Student: The binder covers a mostly helical surface of ClpS, the ATP-dependent Clp protease adapter protein from Stanieria.

The target is: MSVGTSIIEKSSTSTVRKPAPRYRVLLHNDDFNSMEYVVETLMQTIAGMTQPQAVNIMMEAHTNGVGLVIICTLEHAEFYCETLCNHGLTSTIEPDE

The starting 90-residue minibinder is: QEKFGGIDLSDIISDEDLKEMASYFGINIEEYAKFGGALAIVITIYLIYKKLKDEKKNLKDSKDYKKKLKDYKKYKKIIDKAIKKLKKAR

Predicted complex (target, then binder):
């Protein structure tokens, strides 16, 4: 009786699609731009962001050095980070581990 | 009747405590009025929080150590509670 063994190797990985890895978009403290500009830029860049949310993120960055903007897919995180930087803000991304 | 995330800001910090601490740290609340009254208060709470963190670092070098420690402990207790509530609301 000869049976293939390849099925075991394939089934050792999950057949359920895993969510894409998540990335944190971070805003760093900024002493050059006005609070109003930072708040407006966050609201324009991040879909669905409210003024209270943007103020909280800005103030976290101001008080702690860094504020968490959003957790999203790598592709969205790269877009958000690039857009924030193009508007003169300091932003980075990191894996959400 | 100032609200943040559906919560009355007077439940987060009293007007008296906010005004006392803002005056103590030299924070002008009206500078942030362009965001509206609720967010001006939120910004002021975070600025006080920052000032407290900075004061803690300088506290051990102060000649008025006993008085500054008493004020620091009083304000830190109030502000830590306020910050916790703000993070839960939004």
């Amino acid at each position: 009786m000869s049976v293939g063994t390849s099925i075991i190797e394939k089934s050792s990985t999950s057949t359920v699609r895993k969510p894409a890895p998540r990335y944190r978009v971070l805003l760093h403290n900024d002493d050059f731009n006005s609070m109003e500009y930072v708040v407006e830029t966050l609201m324009q860049t991040i879909a669905g962001m409210t003024q209270p949310q943007a103020v909280n993120i800005m103030m976290e960055a101001h008080t702690n050095g860094v504020g968490l903007v959003i957790i999203c897919t790598l592709e969205h995180a790269e877009f958000y980070c690039e857009t924030l930087c193009n508007h003169g803000l300091t932003s980075t991304i990191e894996p959400d581990e | 009747q100032e609200k943040f995330g559906g919560i009355d800001l007077s439940d987060i910090i009293s007007d008296e405590d906010l005004k006392e601490m803002a005056s103590y740290f030299g924070i002008n609340i009206e500078e942030y009025a362009k965001f509206g009254g609720a967010l001006a208060i939120v910004i002021t709470i975070y600025l006080i929080y920052k000032k407290l963190k900075d004061e803690k670092k300088n506290l051990k070098d102060s000649k008025d150590y006993k008085k500054k420690l008493k004020d620091y402990k009083k304000y830190k207790k109030i502000i830590d509670k306020a910050i916790k509530k703000l993070k839960k609301a939004r």

How do they meet?

Tutor: Every structure and binding effect here comes from a prediction model rather than from measurement. The target offers a nonpolar patch of M35, P52, V55 and M59. The binder covers it with F4 in a loop, Y32 and F35 in helix 2, and L39, I43, Y46 and L47 in helix 3. At the polar rim, binder Y46 and K53 hydrogen-bond to target N56 and N64, respectively.

Student: Taking that binder as the working design, what about I to V at position 43 with L to V at position 47?

Tutor: It ranks worse. Both original residues touch target M59, and I43 also reaches target M35 and V55. The variant cannot be placed reliably. The shorter valines may leave gaps, though neither mutation is isolated.

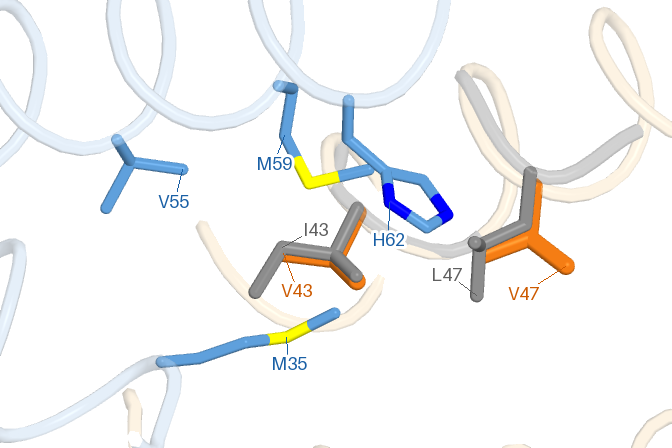
I to V at 43 and L to V at 47, old side chains gray and new orange, with target M35, V55, M59 and H62 in blue. In every panel, a dashed line is a polar contact in that particular model; the text goes by what most predictions agree on, which may be fewer bonds.

Student: And Y to Q at position 46?

Tutor: That comes out far behind in the prediction. Tyrosine bonds to target N56 while lying against M59 and T63; with glutamine, no dependable complex emerges. Glutamine can hydrogen-bond too, so the ring's reach and packing probably matter.

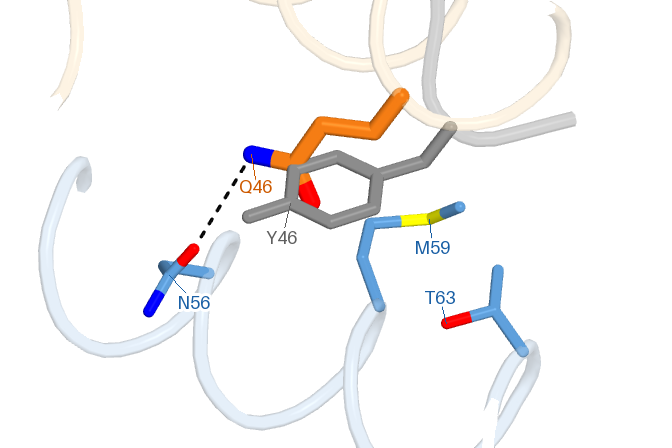
Y to Q at 46, beside target N56, M59 and T63.

Student: F to E at position 35, with Y to F at position 46?

Tutor: By the model, binding is less likely, and the new contacts are uncertain. Binder F35 rests on target M35, E36 and V39, where glutamate might be repelled by E36. Phenylalanine at 46 lacks the hydroxyl for bonding to target N56. Either could hurt.

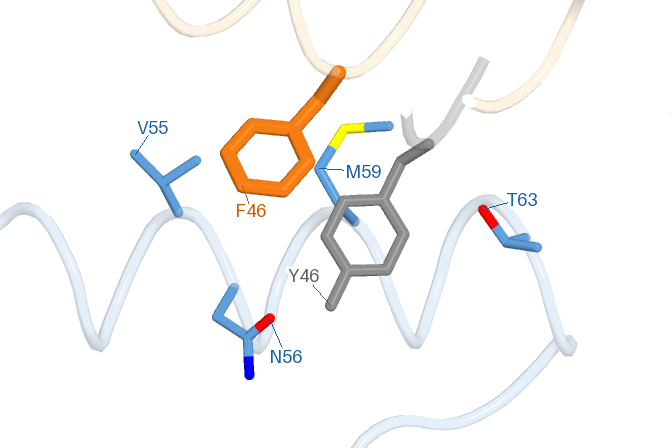
Y to F at 46, near target V55, N56, M59 and T63.

Student: What does L to M at position 39 do?

Tutor: The ranking is about level, so leucine stays. Methionine keeps target P52 and V55 but lets go of Q51, suggesting some latitude among nonpolar side chains.

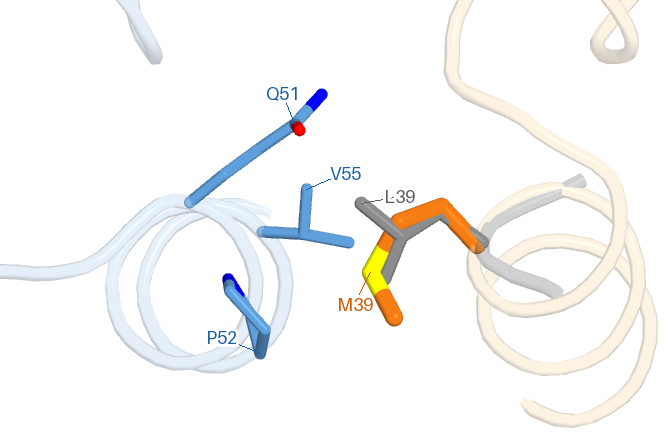
L to M at 39, with target Q51, P52 and V55.

Student: F to H at position 35, L to M at position 47 and R to S at position 90?

Tutor: This design ranks far worse, with no trustworthy placement. Histidine brings polarity where F35 covers target M35, methionine replaces the leucine against target M59, and serine shortens the terminal residue grazing target Q53 and N56. Their effects cannot be separated.

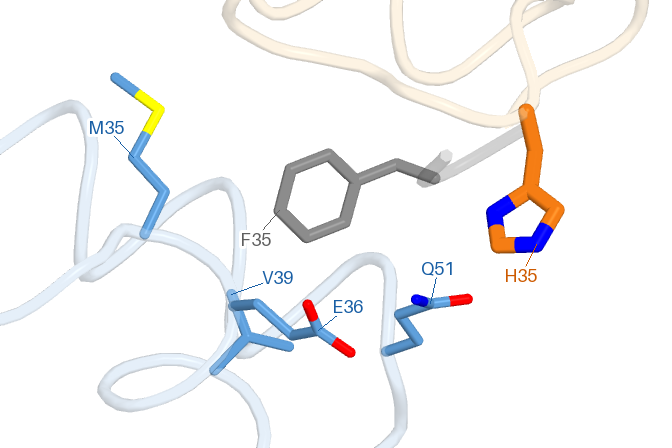
F to H at 35, overlaid on the earlier pose, with target M35, E36, V39 and Q51.

Student: I to E at position 43, with K to R at position 50?

Tutor: The pair falls far behind, and its docking is unresolved. Arginine keeps the charge of the lysine beside target T63. Glutamate seems the likelier culprit, since burying a charge against target M35, V55 and M59 would be costly.

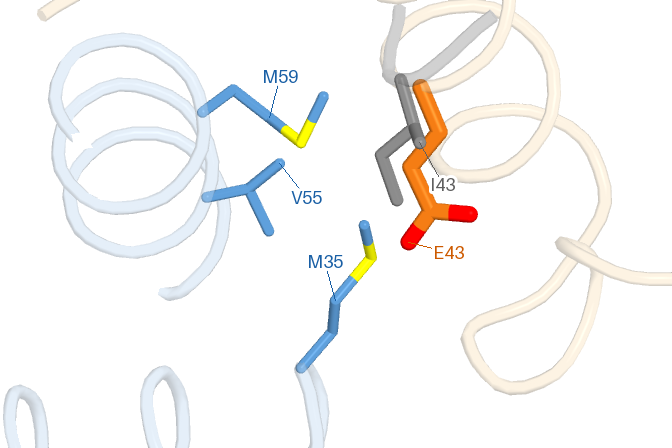
I to E at 43, facing target M35, V55 and M59.

Student: How about L to I at position 86?

Tutor: It comes out ahead in the prediction and becomes the working design. In helix 4, leucine has no consistent target contact, whereas isoleucine brushes target N56. Binder Y46 also gains packing and a hydrogen bond with target E60, so the benefit may be indirect.

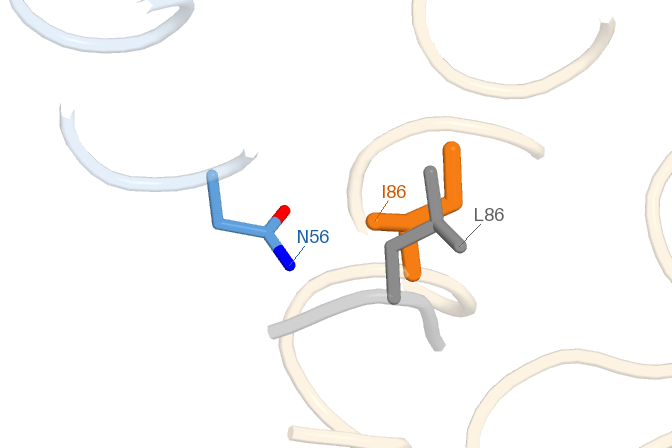
L to I at 86, near target N56.

Student: Y to N at position 32, with F to P at position 35?

Tutor: The model finds binding far less likely and settles on no clear arrangement. Both original rings lean on target M35. Removing them probably uncovers it, and proline may also distort helix 2.

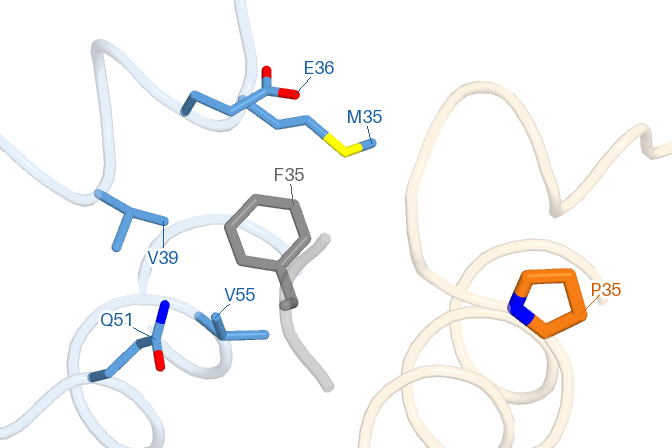
F to P at 35, overlaid on the earlier pose, with target M35, E36, V39 and V55.

Student: And L to Y at position 47?

Tutor: It ranks far worse. Tyrosine retains leucine's contact with target M59 and adds M35 and H62, while binder Y49 loses target T63. Those contacts don't readily explain so large a drop.

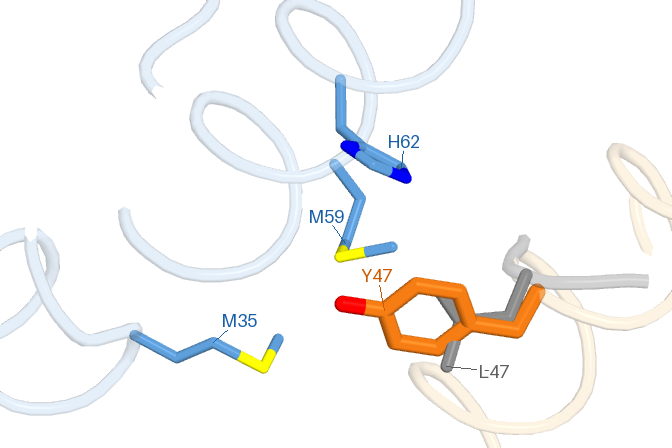
L to Y at 47, among target M35, M59 and H62.

Student: F to Y at position 35, I to V at position 43 and Y to E at position 46?

Tutor: Together they land far behind, without a credible complex. Glutamate replaces the ring bonded to target N56 and E60, and might repel the latter. The other mutations alter the cover over target M35 and V55, so blame may be shared.

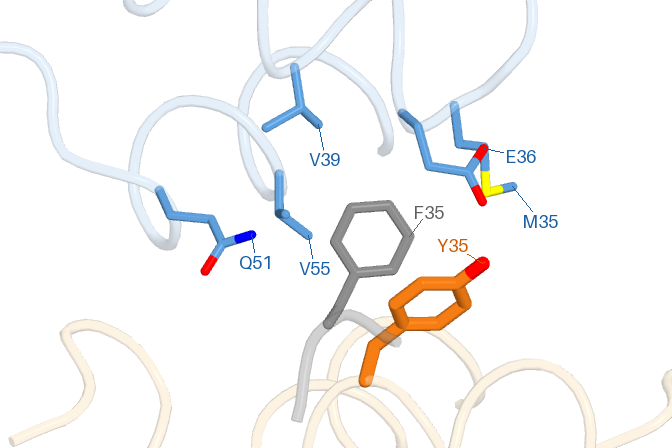
F to Y at 35, overlaid on the earlier pose, with target M35, E36, V39 and V55.

Student: L to I at position 39, with L to Y at position 47?

Tutor: This ranks better, and both mutations join the working design. I39 keeps target Q51 and V55 but releases P52. Y47 again meets target M35, M59 and H62, now hydrogen-bonding to H62. Binder F4 gains target V55 and N56, and the I86 backbone bonds to that N56. Lost are binder F35 against target V39, I43 against target V55, and Y46's bond to target E60.

Only I39 distinguishes this from the design with tyrosine alone. Its branching may reseat the binder so that the tyrosine fits.

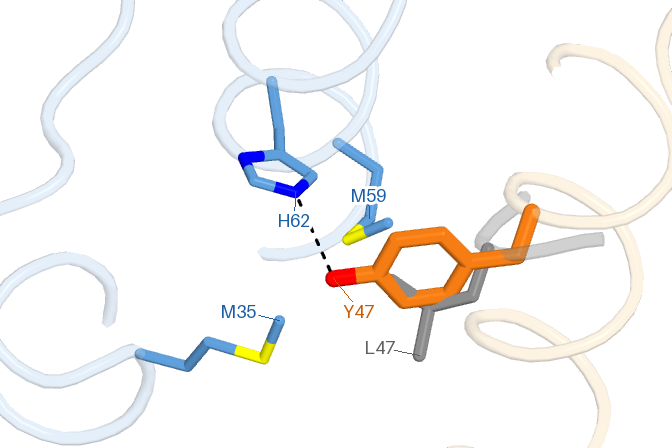
L to Y at 47, with target M35, M59 and H62.

Student: What about E to L at position 2?

Tutor: Binding becomes far less likely, by the model, and the placement is unreliable. This loop glutamate has no lasting target contact, so the interface offers no explanation.

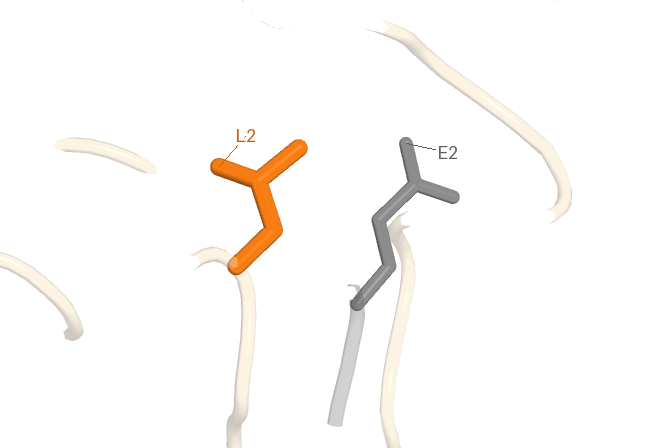
E to L at 2, with no target residue close enough to draw.

Student: F to L at position 4 and F to L at position 35?

Tutor: That design ranks far worse and has no definite fit. F4 covers target P52, V55 and N56; F35 covers target M35 and E36. Leucine is also nonpolar, so ring size or shape probably matters in at least one place.

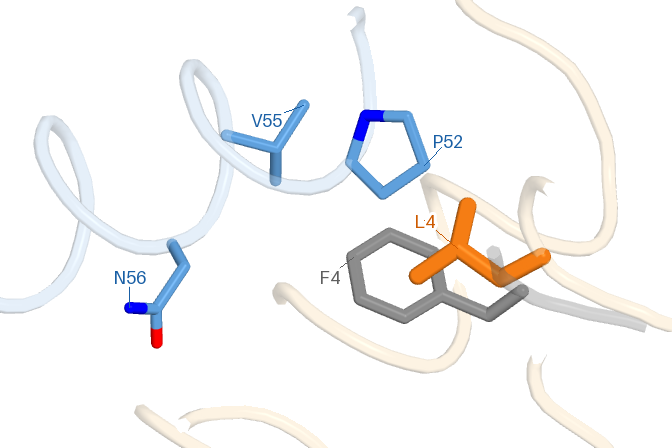
F to L at 4, beside target P52, V55 and N56.

Student: F to H at position 4, with R to M at position 90?

Tutor: The prediction puts it far behind. H4 holds none of phenylalanine's contacts. M90 lies against target P52 and N56, replacing R90's backbone bond to target T50. Binder I39 gains target P52, but I86 loses its bond to target N56. The new packing apparently cannot offset the losses.

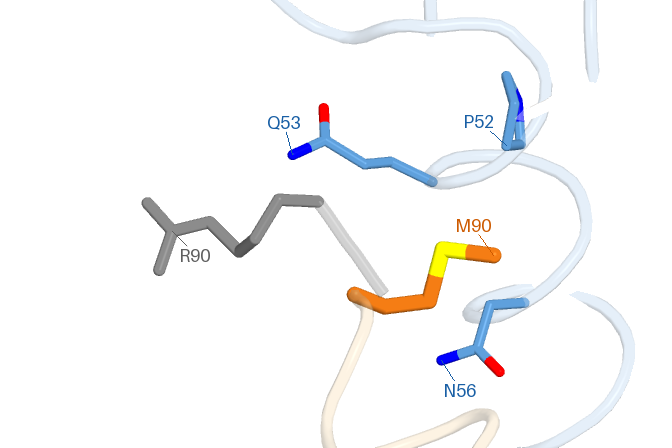
R to M at 90, the old binder overlaid on the new pose, with target P52, Q53 and N56.

Student: K to D at position 66?

Tutor: It ranks about the same, so lysine remains. Neither residue engages the target from this helix 4 site. Binder Y46 and R90 pick up packing with target E60 and Q53, respectively, to no evident advantage.

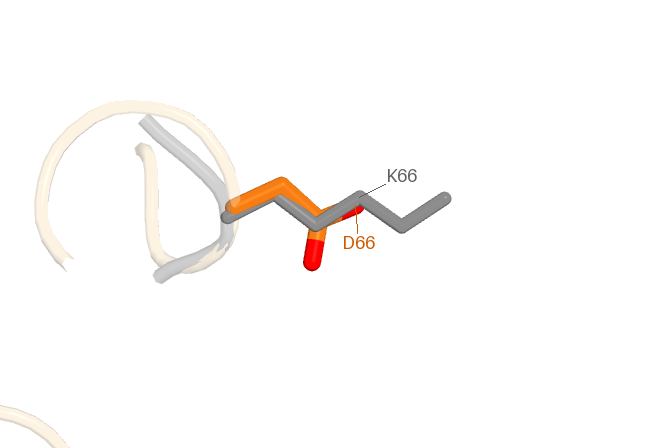
K to D at 66, with no target residue within drawing range.

Student: I to V at position 12, M to I at position 21 and Y to V at position 49?

Tutor: They come out ahead, and all enter the working design. Loop position 12 and helix 1 position 21 lack stable target contacts before and after. V49 gives up tyrosine's light touch on target N64, and binder Y46 loses target T63. Contacts don't account for the gain; the binder's internal packing might.

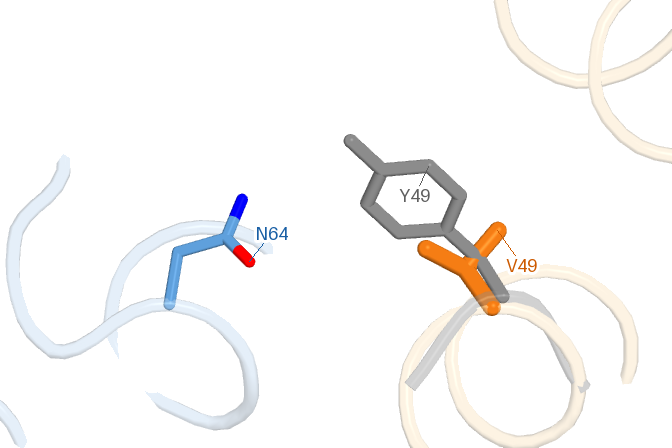
Y to V at 49, near target N64.

Student: Y to I at position 46, with A to L at position 89?

Tutor: It ranks far worse, leaving the binding geometry uncertain. Isoleucine cannot reproduce tyrosine's hydrogen bond to target N56 and probably covers less of M59 and E60. Leucine might also crowd target P52, Q53 and N56, which the loop alanine only skims.

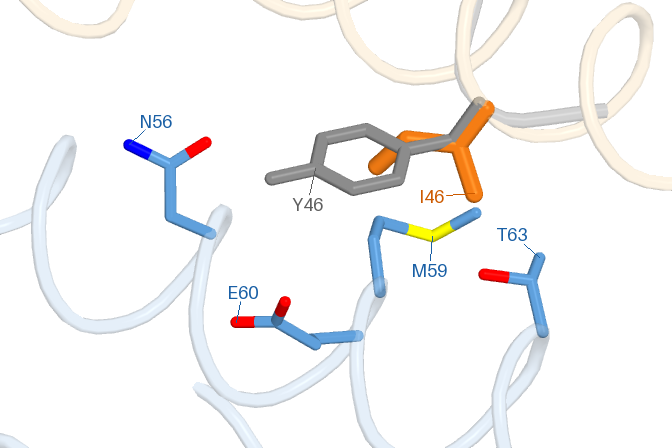
Y to I at 46, overlaid on the earlier pose, with target N56, M59, E60 and T63.

Student: Which design is best overall?

Tutor: The one carrying V12, I21, I39, Y47, V49 and I86. It ranks far better than the start, and its interface is predicted with confidence.

Its sequence is: QEKFGGIDLSDVISDEDLKEIASYFGINIEEYAKFGGAIAIVITIYYIVKKLKDEKKNLKDSKDYKKKLKDYKKYKKIIDKAIKKIKKAR

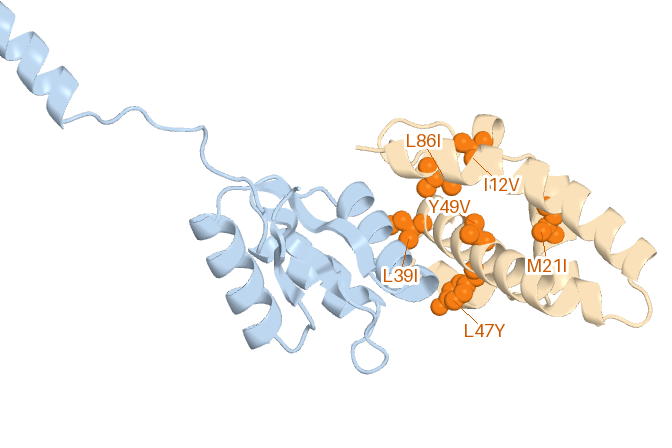
The final complex, target pale blue and binder pale orange, with side chains that differ from the start as orange spheres.

Student: So what does this target want from a binder?

Tutor: The predictions favor aromatic and branched side chains over its nonpolar patch: F4 on target P52 and V55, F35 on target M35, I39 on target V55, and I43 on target M59. They favor tyrosines that both pack and hydrogen-bond, Y46 to target N56 and Y47 to target H62, the latter helping only alongside I39. At the rim, binder K34 and K87 form modelled salt bridges with target E36 and E60, though no mutation tests them.

They disfavor replacing Y46 or putting leucine at binder position 2. Judging from combined mutations, they also argue against giving up F4 or F35, shortening I43, or bringing glutamate onto the nonpolar patch.